# Shaping a nanobody against a DUF2218 protein

The target was a DUF2218 domain-containing protein from Micromonosporaceae: MGEWRWLGYPYHMMITEGSAPTERAGRYLKQVLSHFSHKIDVELAEDRGTAVFGAGRAELTATPEALVVRIEAADAEQAANVERVIVSHAERFGEKDGLRFGQFTPVAAA

The starting nanobody, numbered sequentially along its chain, was: QVQLVESGGGLVQAGGSLRLSCAASGSTSSIHTMGWYRQAPGKQRELVAAIYPFDITVYADSVKGRFTISRGNAKNTVYLQMNSLSVEDTAVYYCAATTNRRAFNVRLPAVYNYWGQGTQVTVSS

This is the structural model for those sequences.
Amino acid sequence: MGEWRWLGYPYHMMITEGSAPTERAGRYLKQVLSHFSHKIDVELAEDRGTAVFGAGRAELTATPEALVVRIEAADAEQAANVERVIVSHAERFGEKDGLRFGQFTPVAAA
Amino acid sequence: QVQLVESGGGLVQAGGSLRLSCAASGSTSSIHTMGWYRQAPGKQRELVAAIYPFDITVYADSVKGRFTISRGNAKNTVYLQMNSLSVEDTAVYYCAATTNRRAFNVRLPAVYNYWGQGTQVTVSS
């Protein structure tokens, strides 16, 4: 069950994305995902990683200017639940740097 | 191995409340997600509520606003507070758990590797 797929049924996933400006995105990406790995399955690479929450799946990307979070979930409610968990932890870790996410917005499914 | 034991079921008048408990024992640190399912006579087992890591919750539409799933302080116990009960809530309620950290879409019963024996809830009119 590592894949984000709904076997045999047509349906749409809710995909949302938000970002937090920072010059330290790689540091926060690693810190956040390492914290989550104590409870959930996480894949961590240099500038990107993923976390599987059961309620949804998150992809984190570190750019030179921002920490970007993309969330895939079955509906808007579960996407918002995953968002709340990621944002609250990341903003706590980056409190001294003023790390703050902007509003998450829906994105087109690929 | 994980064992799940439900308690708190019984007979209750419509409009009343019950609190179900599920105590987990064994390899409980490996538990990823716990939930409550129910099955009425002649019906398929259906999700009632589930609680994911970091206390993300999901509810069946039929119980939203009336039922609340929570974890106990002991971490090995999950509760289902059931308020404003009606005869349609009459069922055997099962606790379920999965230790699969790669599980996705925990609304599906096939995701759960461990099940309790069930506790009867009967709501009289």
């Amino acid at each position: 069950m590592g894949e984000w797929r709904w076997l045999g049924y047509p349906y749409h996933m809710m995909i949302t994305e938000g970002s937090a400006p920072t010059e330290r995105a790689g540091r926060y990406l690693k810190q956040v995902l390492s914290h989550f790995s104590h409870k959930i399955d996480v894949e961590l690479a240099e500038d990107r990683g993923t976390a599987v929450f059961g309620a949804g799946r998150a992809e984190l990307t570190a750019t030179p200017e921002a920490l970007v979070v993309r969330i895939e979930a079955a509906d808007a409610e579960q996407a918002a639940n995953v968002e709340r968990v990621i944002v609250s932890h990341a903003e706590r870790f980056g409190e001294k740097d003023g790390l703050r996410f902007g509003q998450f917005t829906p994105v087109a499914a690929a | 191995q994980v064992q799940l034991v439900e308690s708190g079921g019984g007979l209750v008048q419509a409009g009343g409340s019950l609190r179900l408990s599920c105590a987990a024992s064994g390899s409980t640190s490996s538990i990823h997600t716990m939930g409550w399912y129910r099955q009425a006579p002649g019906k398929q087992r259906e999700l009632v509520a589930a609680i994911y890591p970091f206390d993300i919750t999901v509810y069946a539409d039929s119980v939203k606003g009336r039922f609340t799933i929570s974890r106990g302080n002991a971490k090995n116990t999950v509760y289902l507070q059931m308020n404003s009960l009606s005869v349609e809530d009459t069922a055997v309620y099962y606790c379920a758990a999965t230790t699969n950290r790669r599980a996705f879409n925990v609304r599906l019963p096939a995701v759960y590797n461990y099940w309790g024996q069930g506790t009867q809830v009967t709501v009289s009119s």

Every structure and outcome here reflects a computed view of the interface, not a laboratory measurement.

## The CDRs and the target's central loops

Step 1 made H32→N + V58→L in the binder. H32 in CDR1 had grazed target K39 and I40, and V58 in CDR2 had just reached target Q78. The variant was predicted to enhance affinity and became the working design. N32 only brushed target K39, while L58 settled against target Q78. Leucine's longer reach may have helped, though neither mutation was tested alone.

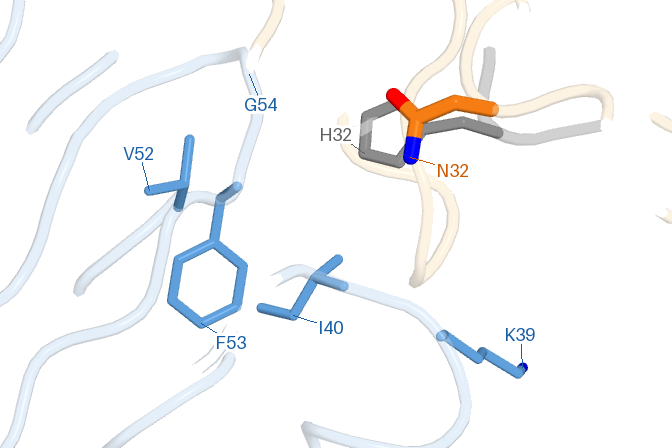
H32→N near target K39 and I40, with the old side chain gray, the new one orange and target residues blue. In every panel, a dashed line is a polar contact in that particular model; a bond that most other predictions lack is treated as absent in the text.

Step 2 tried R101→Y + F104→Y in CDR3. R101 had hydrogen-bonded to the backbone of target S37, K39 and I40, and F104 had rested on target M13 and G56. The modelled interaction suffered. Y104 lay against target G54, G56 and R57, and Y101 against target D41, which lost its salt bridge to binder R102. Tyrosine probably could not replace arginine's spread of hydrogen-bond donors.

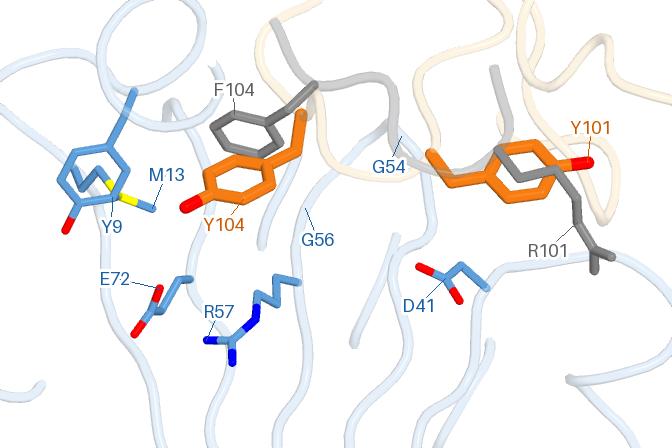
R101→Y + F104→Y with target M13, D41, G56 and R57.

Step 3 combined R101→V + R102→I + A103→W. R101 had held the target backbone, R102 had paired with target D41, and A103 had skimmed target V52 and G54. Predicted association was strongly disfavored relative to the working design. No reliable pose emerged, perhaps because hydrophobic side chains could supply neither arginine's polar bonds.

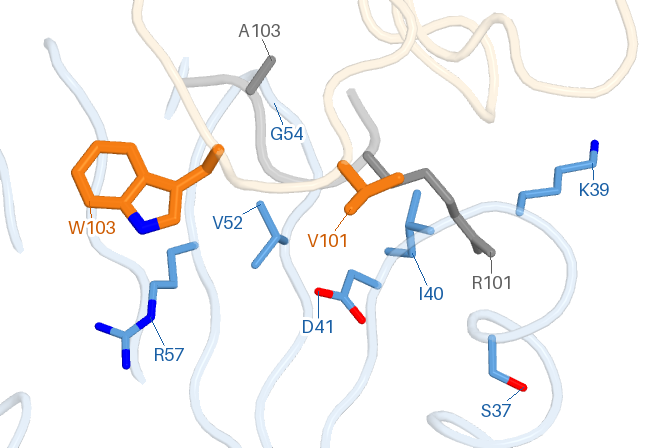
R101→V + A103→W, overlaid on the earlier pose, near target K39, I40, V52 and G54.

Step 4 was I56→Y + R101→K + R107→G. I56 had nestled among target F53, A55, N81, V82 and V85, R101 had bonded to the backbone around target K39, and R107 had paired with target D75. Computed affinity dropped sharply, and the binder could not be placed with confidence. Lysine kept the charge but not arginine's bonding geometry, and tyrosine may have fitted the isoleucine site poorly.

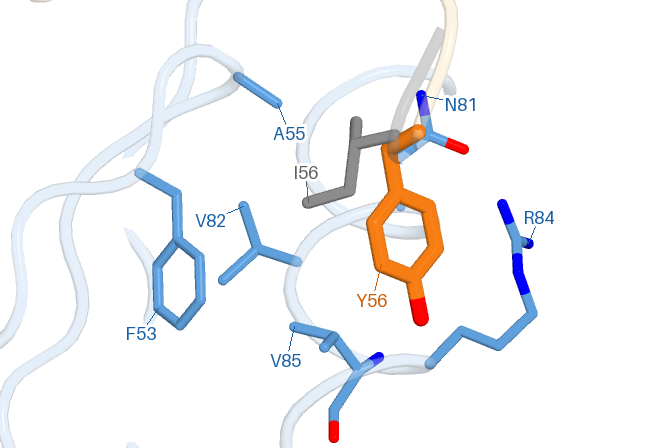
I56→Y among target F53, A55, N81, V82 and V85.

Step 5 introduced N32→H + R102→E + F104→S, at residues that had met target K39, D41, and M13 and G56, respectively. The variant was predicted to lower affinity. E102 put a negative charge beside target D41, and S104 scarcely reached target G54. Repulsion and lost packing were both plausible causes.

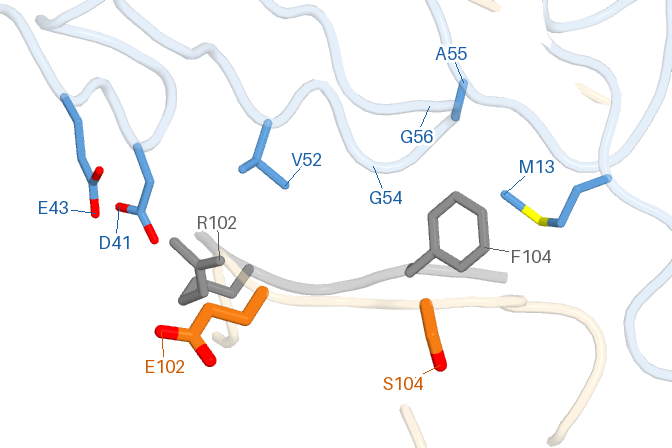
R102→E + F104→S with target M13, D41, G54 and G56.

Step 6 made N32→H + T33→V + R107→S. N32 had brushed target K39, T33 had no stable partner, and R107 had formed a salt bridge with target D75. The modelled interaction was essentially unaffected, so the working design stayed. H32 made only glancing contacts, and V33 and S107 no lasting ones, suggesting that the salt bridge was dispensable.

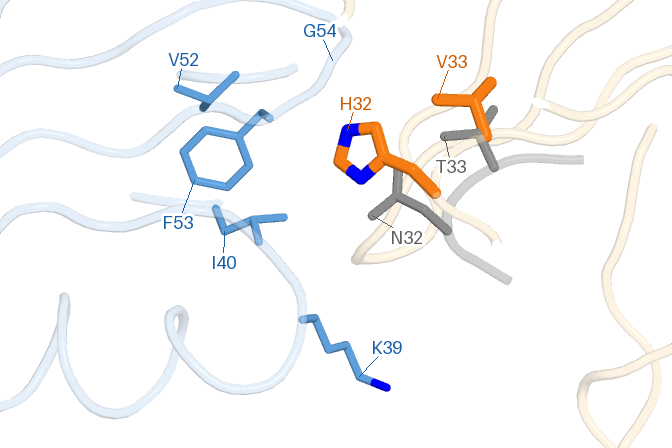
N32→H + T33→V near target K39, I40 and V52.

## CDR2 and the helix around target Q78

Step 7 tried Y52→I + I56→R + R102→F. Y52 had covered target G54 and A55, I56 had sat between target F53 and the helix, and R102 had paired with target D41. Predicted association fell far below the working design's, with no dependable pose. A charge in the largely hydrophobic site of I56 was one possible culprit.

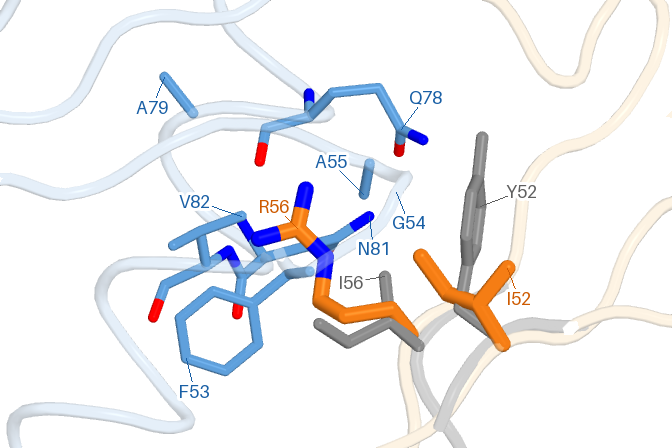
Y52→I + I56→R, overlaid on the earlier pose, near target F53, G54, A55 and N81.

Step 8 combined N32→H + L58→N + R107→S, whose old side chains had met target K39, Q78 and D75, respectively. Computed affinity went up, and this became the working design. N58 still leaned on target Q78, H32 touched the target lightly, S107 gave up the salt bridge, and binder L108 reached target Y9. Step 6 had shared the other two mutations without a gain, which pointed toward N58, although its contacts did not show why.

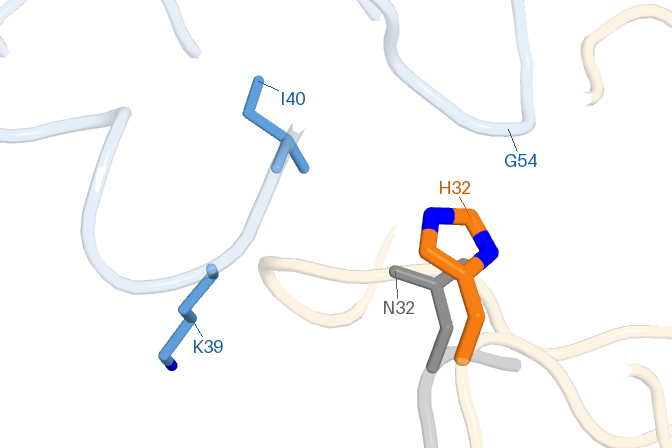
N32→H beside target K39, I40 and G54.

## Aromatic side chains around target F53 and G56

Step 9 was N58→L + F104→V + N105→D. N58 had touched target Q78, F104 had spanned target W6, M13, G56 and R57, and N105 had shared a backbone hydrogen bond with target G54. The variant was predicted to weaken binding. The pose shifted, leaving L58 on target Q78, V104 on target L7 and D105 without a steady partner. The new contacts apparently did not repay those lost.

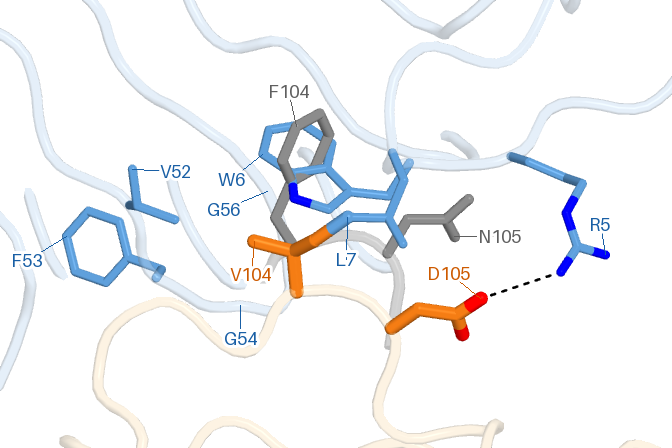
F104→V + N105→D with target W6, L7, G54 and G56.

Step 10 made I56→Y + T57→V + F104→Y. I56 had filled its site beside target V82, T57 had made backbone hydrogen bonds to target Q78 and N81, and F104 had covered the patch around target M13. The modelled interaction suffered badly. Y56 lost target V82, V57 merely grazed target N81, and Y104 traded target W6 for V52. As suspected in step 4, a ring at position 56 may have unseated CDR2.

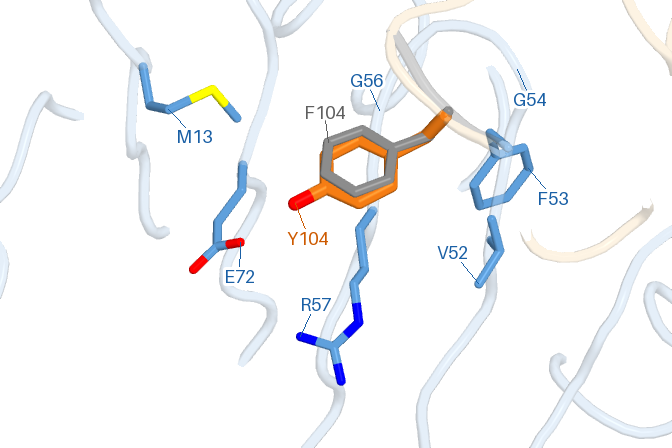
F104→Y among target M13, V52, G56 and R57.

Step 11 tried F54→W + R101→Y + N105→E. F54 had tucked among target F36, K39, I40, F53 and V85, while R101 had bonded to the backbone of target K39 and I40, and N105 to that of target G54. Predicted association was heavily disfavored. W54 kept those neighbors and added target H89, but Y101 moved to target D41 and E105 to target Y9. The extra packing probably could not offset the lost hydrogen bonds.

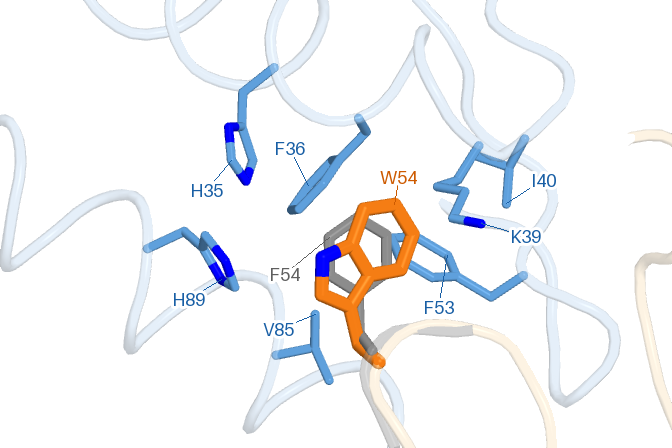
F54→W among target F36, K39, I40, F53, V85 and H89.

## CDR3, CDR2 and the target's N-terminal segment

Step 12 combined F104→P + N105→D + Y112→W. F104 had lain on target W6, M13, G56 and R57, N105 had bonded to target G54, and Y112 had no lasting contact. Computed affinity rose, making this the working design. Neither P104 nor W112 held the target, but the pose shifted: D105 met target L7, binder L47 and A50 closed on target W6, and binder N58 bonded to the backbone of target R5. Proline may have reshaped CDR3 to allow this, though no variant isolated it.

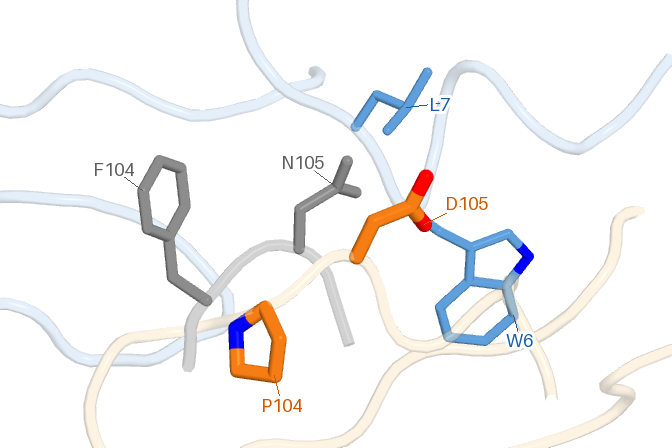
F104→P + N105→D near target W6 and L7, with the old binder overlaid on the new pose.

Step 13 was A50→H + A103→K, replacing alanines that had sat against target W6 and G54, respectively. The variant was predicted to lower affinity greatly. Neither new side chain found a stable partner, and the shifted binder lost the L47 contact with target W6 and the N58 bonds to target R5. One or both sites probably lacked room for a larger residue.

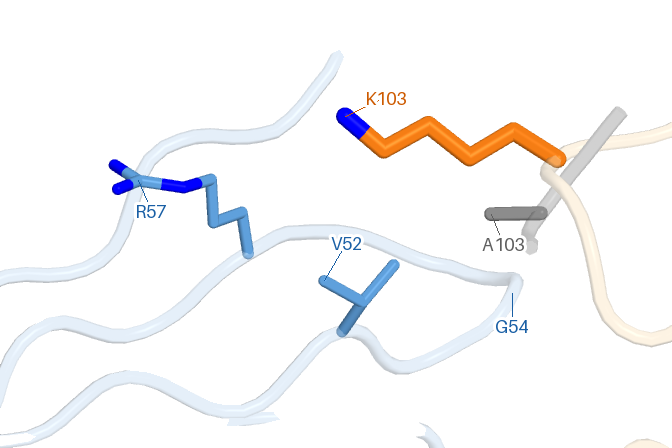
A103→K near target V52, G54 and R57.

Step 14 made S107→R + N113→D. S107 had now been resting on target W6, while N113 had no steady contact. The modelled interaction weakened. R107 still touched that tryptophan, but binder L47 and A50 came away from it, and N58 lost its bond to the target R5 backbone. Arginine, acceptable in the earlier pose, may have crowded this one.

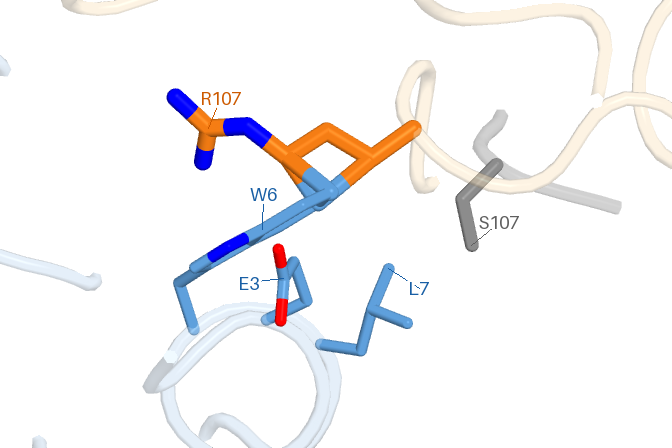
S107→R beside target E3, W6 and L7.

Step 15 tried H32→N + N58→K. H32 had grazed target K39 and I40, while N58 had hydrogen-bonded to target R5 and pressed against target W6 and Q78. Predicted association was less favorable than the working design's. In a shifted pose, N32 bonded to the target K39 backbone, but K58 held nothing, and binder L47 and A50 left target W6. Lysine probably suited the positive neighborhood of target R5 poorly.

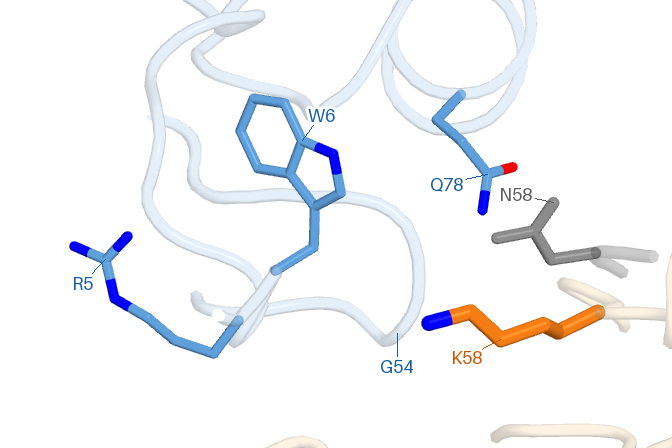
N58→K with target R5, W6 and Q78.

Step 16 combined N100→R + D105→N + L108→N. Only D105 had kept a steady contact, with target L7. Computed affinity fell steeply. N105 just skimmed target W6 and L7, and the pose moved, again pulling binder L47 and A50 off target W6. The mutated residues' own contacts did not explain so large a loss.

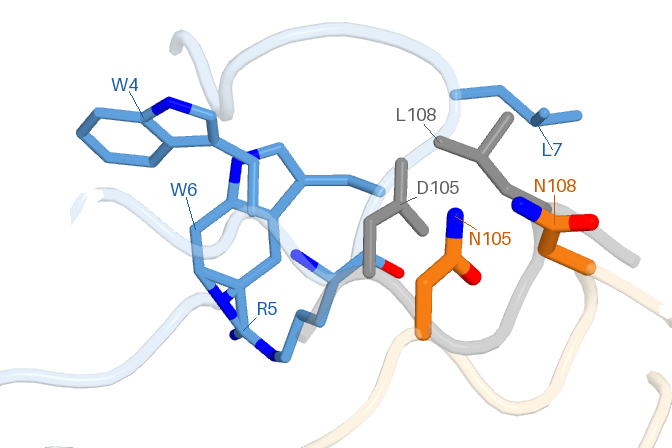
D105→N + L108→N near target R5, W6 and L7.

## The whole interface

The best design came from step 12 and was predicted to bind far better than the start. It carried V58→N + F104→P + N105→D + R107→S + Y112→W: QVQLVESGGGLVQAGGSLRLSCAASGSTSSIHTMGWYRQAPGKQRELVAAIYPFDITNYADSVKGRFTISRGNAKNTVYLQMNSLSVEDTAVYYCAATTNRRAPDVSLPAVWNYWGQGTQVTVSS

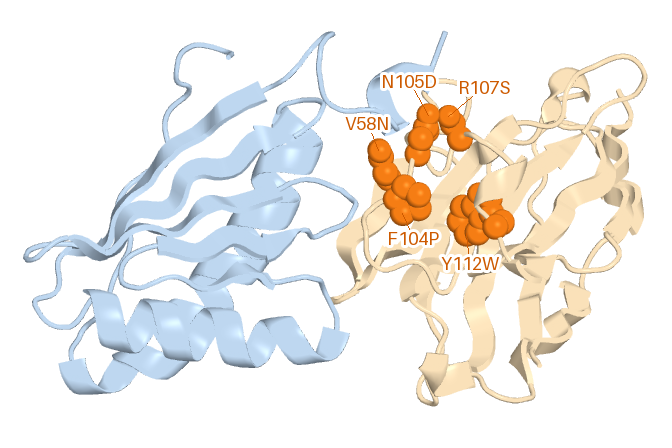
The final complex, with the target pale blue, the binder pale orange and side chains that differ from the start as orange spheres.

The predictions favored a hydrophobic CDR2 core, with aromatic F54 and branched I56 against target F53 and V85, flanked by binder Y52 and P53. They also favored arginine at binder position 101, which bonded to the backbone of target K39 and I40 and, in the final pose, paired with target D41. Around target W6 they preferred compact or aliphatic side chains, supplied by binder L47, A50, V106 and S107. Neutral, polar N58 and acidic D61 on the binder engaged target R5, while binder K64 paired with target E77.

Because mutations came in groups, individual blame remained uncertain. Still, the predictions disfavored designs with a ring or charge at binder position 56, any tested replacement of R101 or R102, or lysine at 58. In the final pose, they also favored keeping binder positions 50, 103 and 107 small.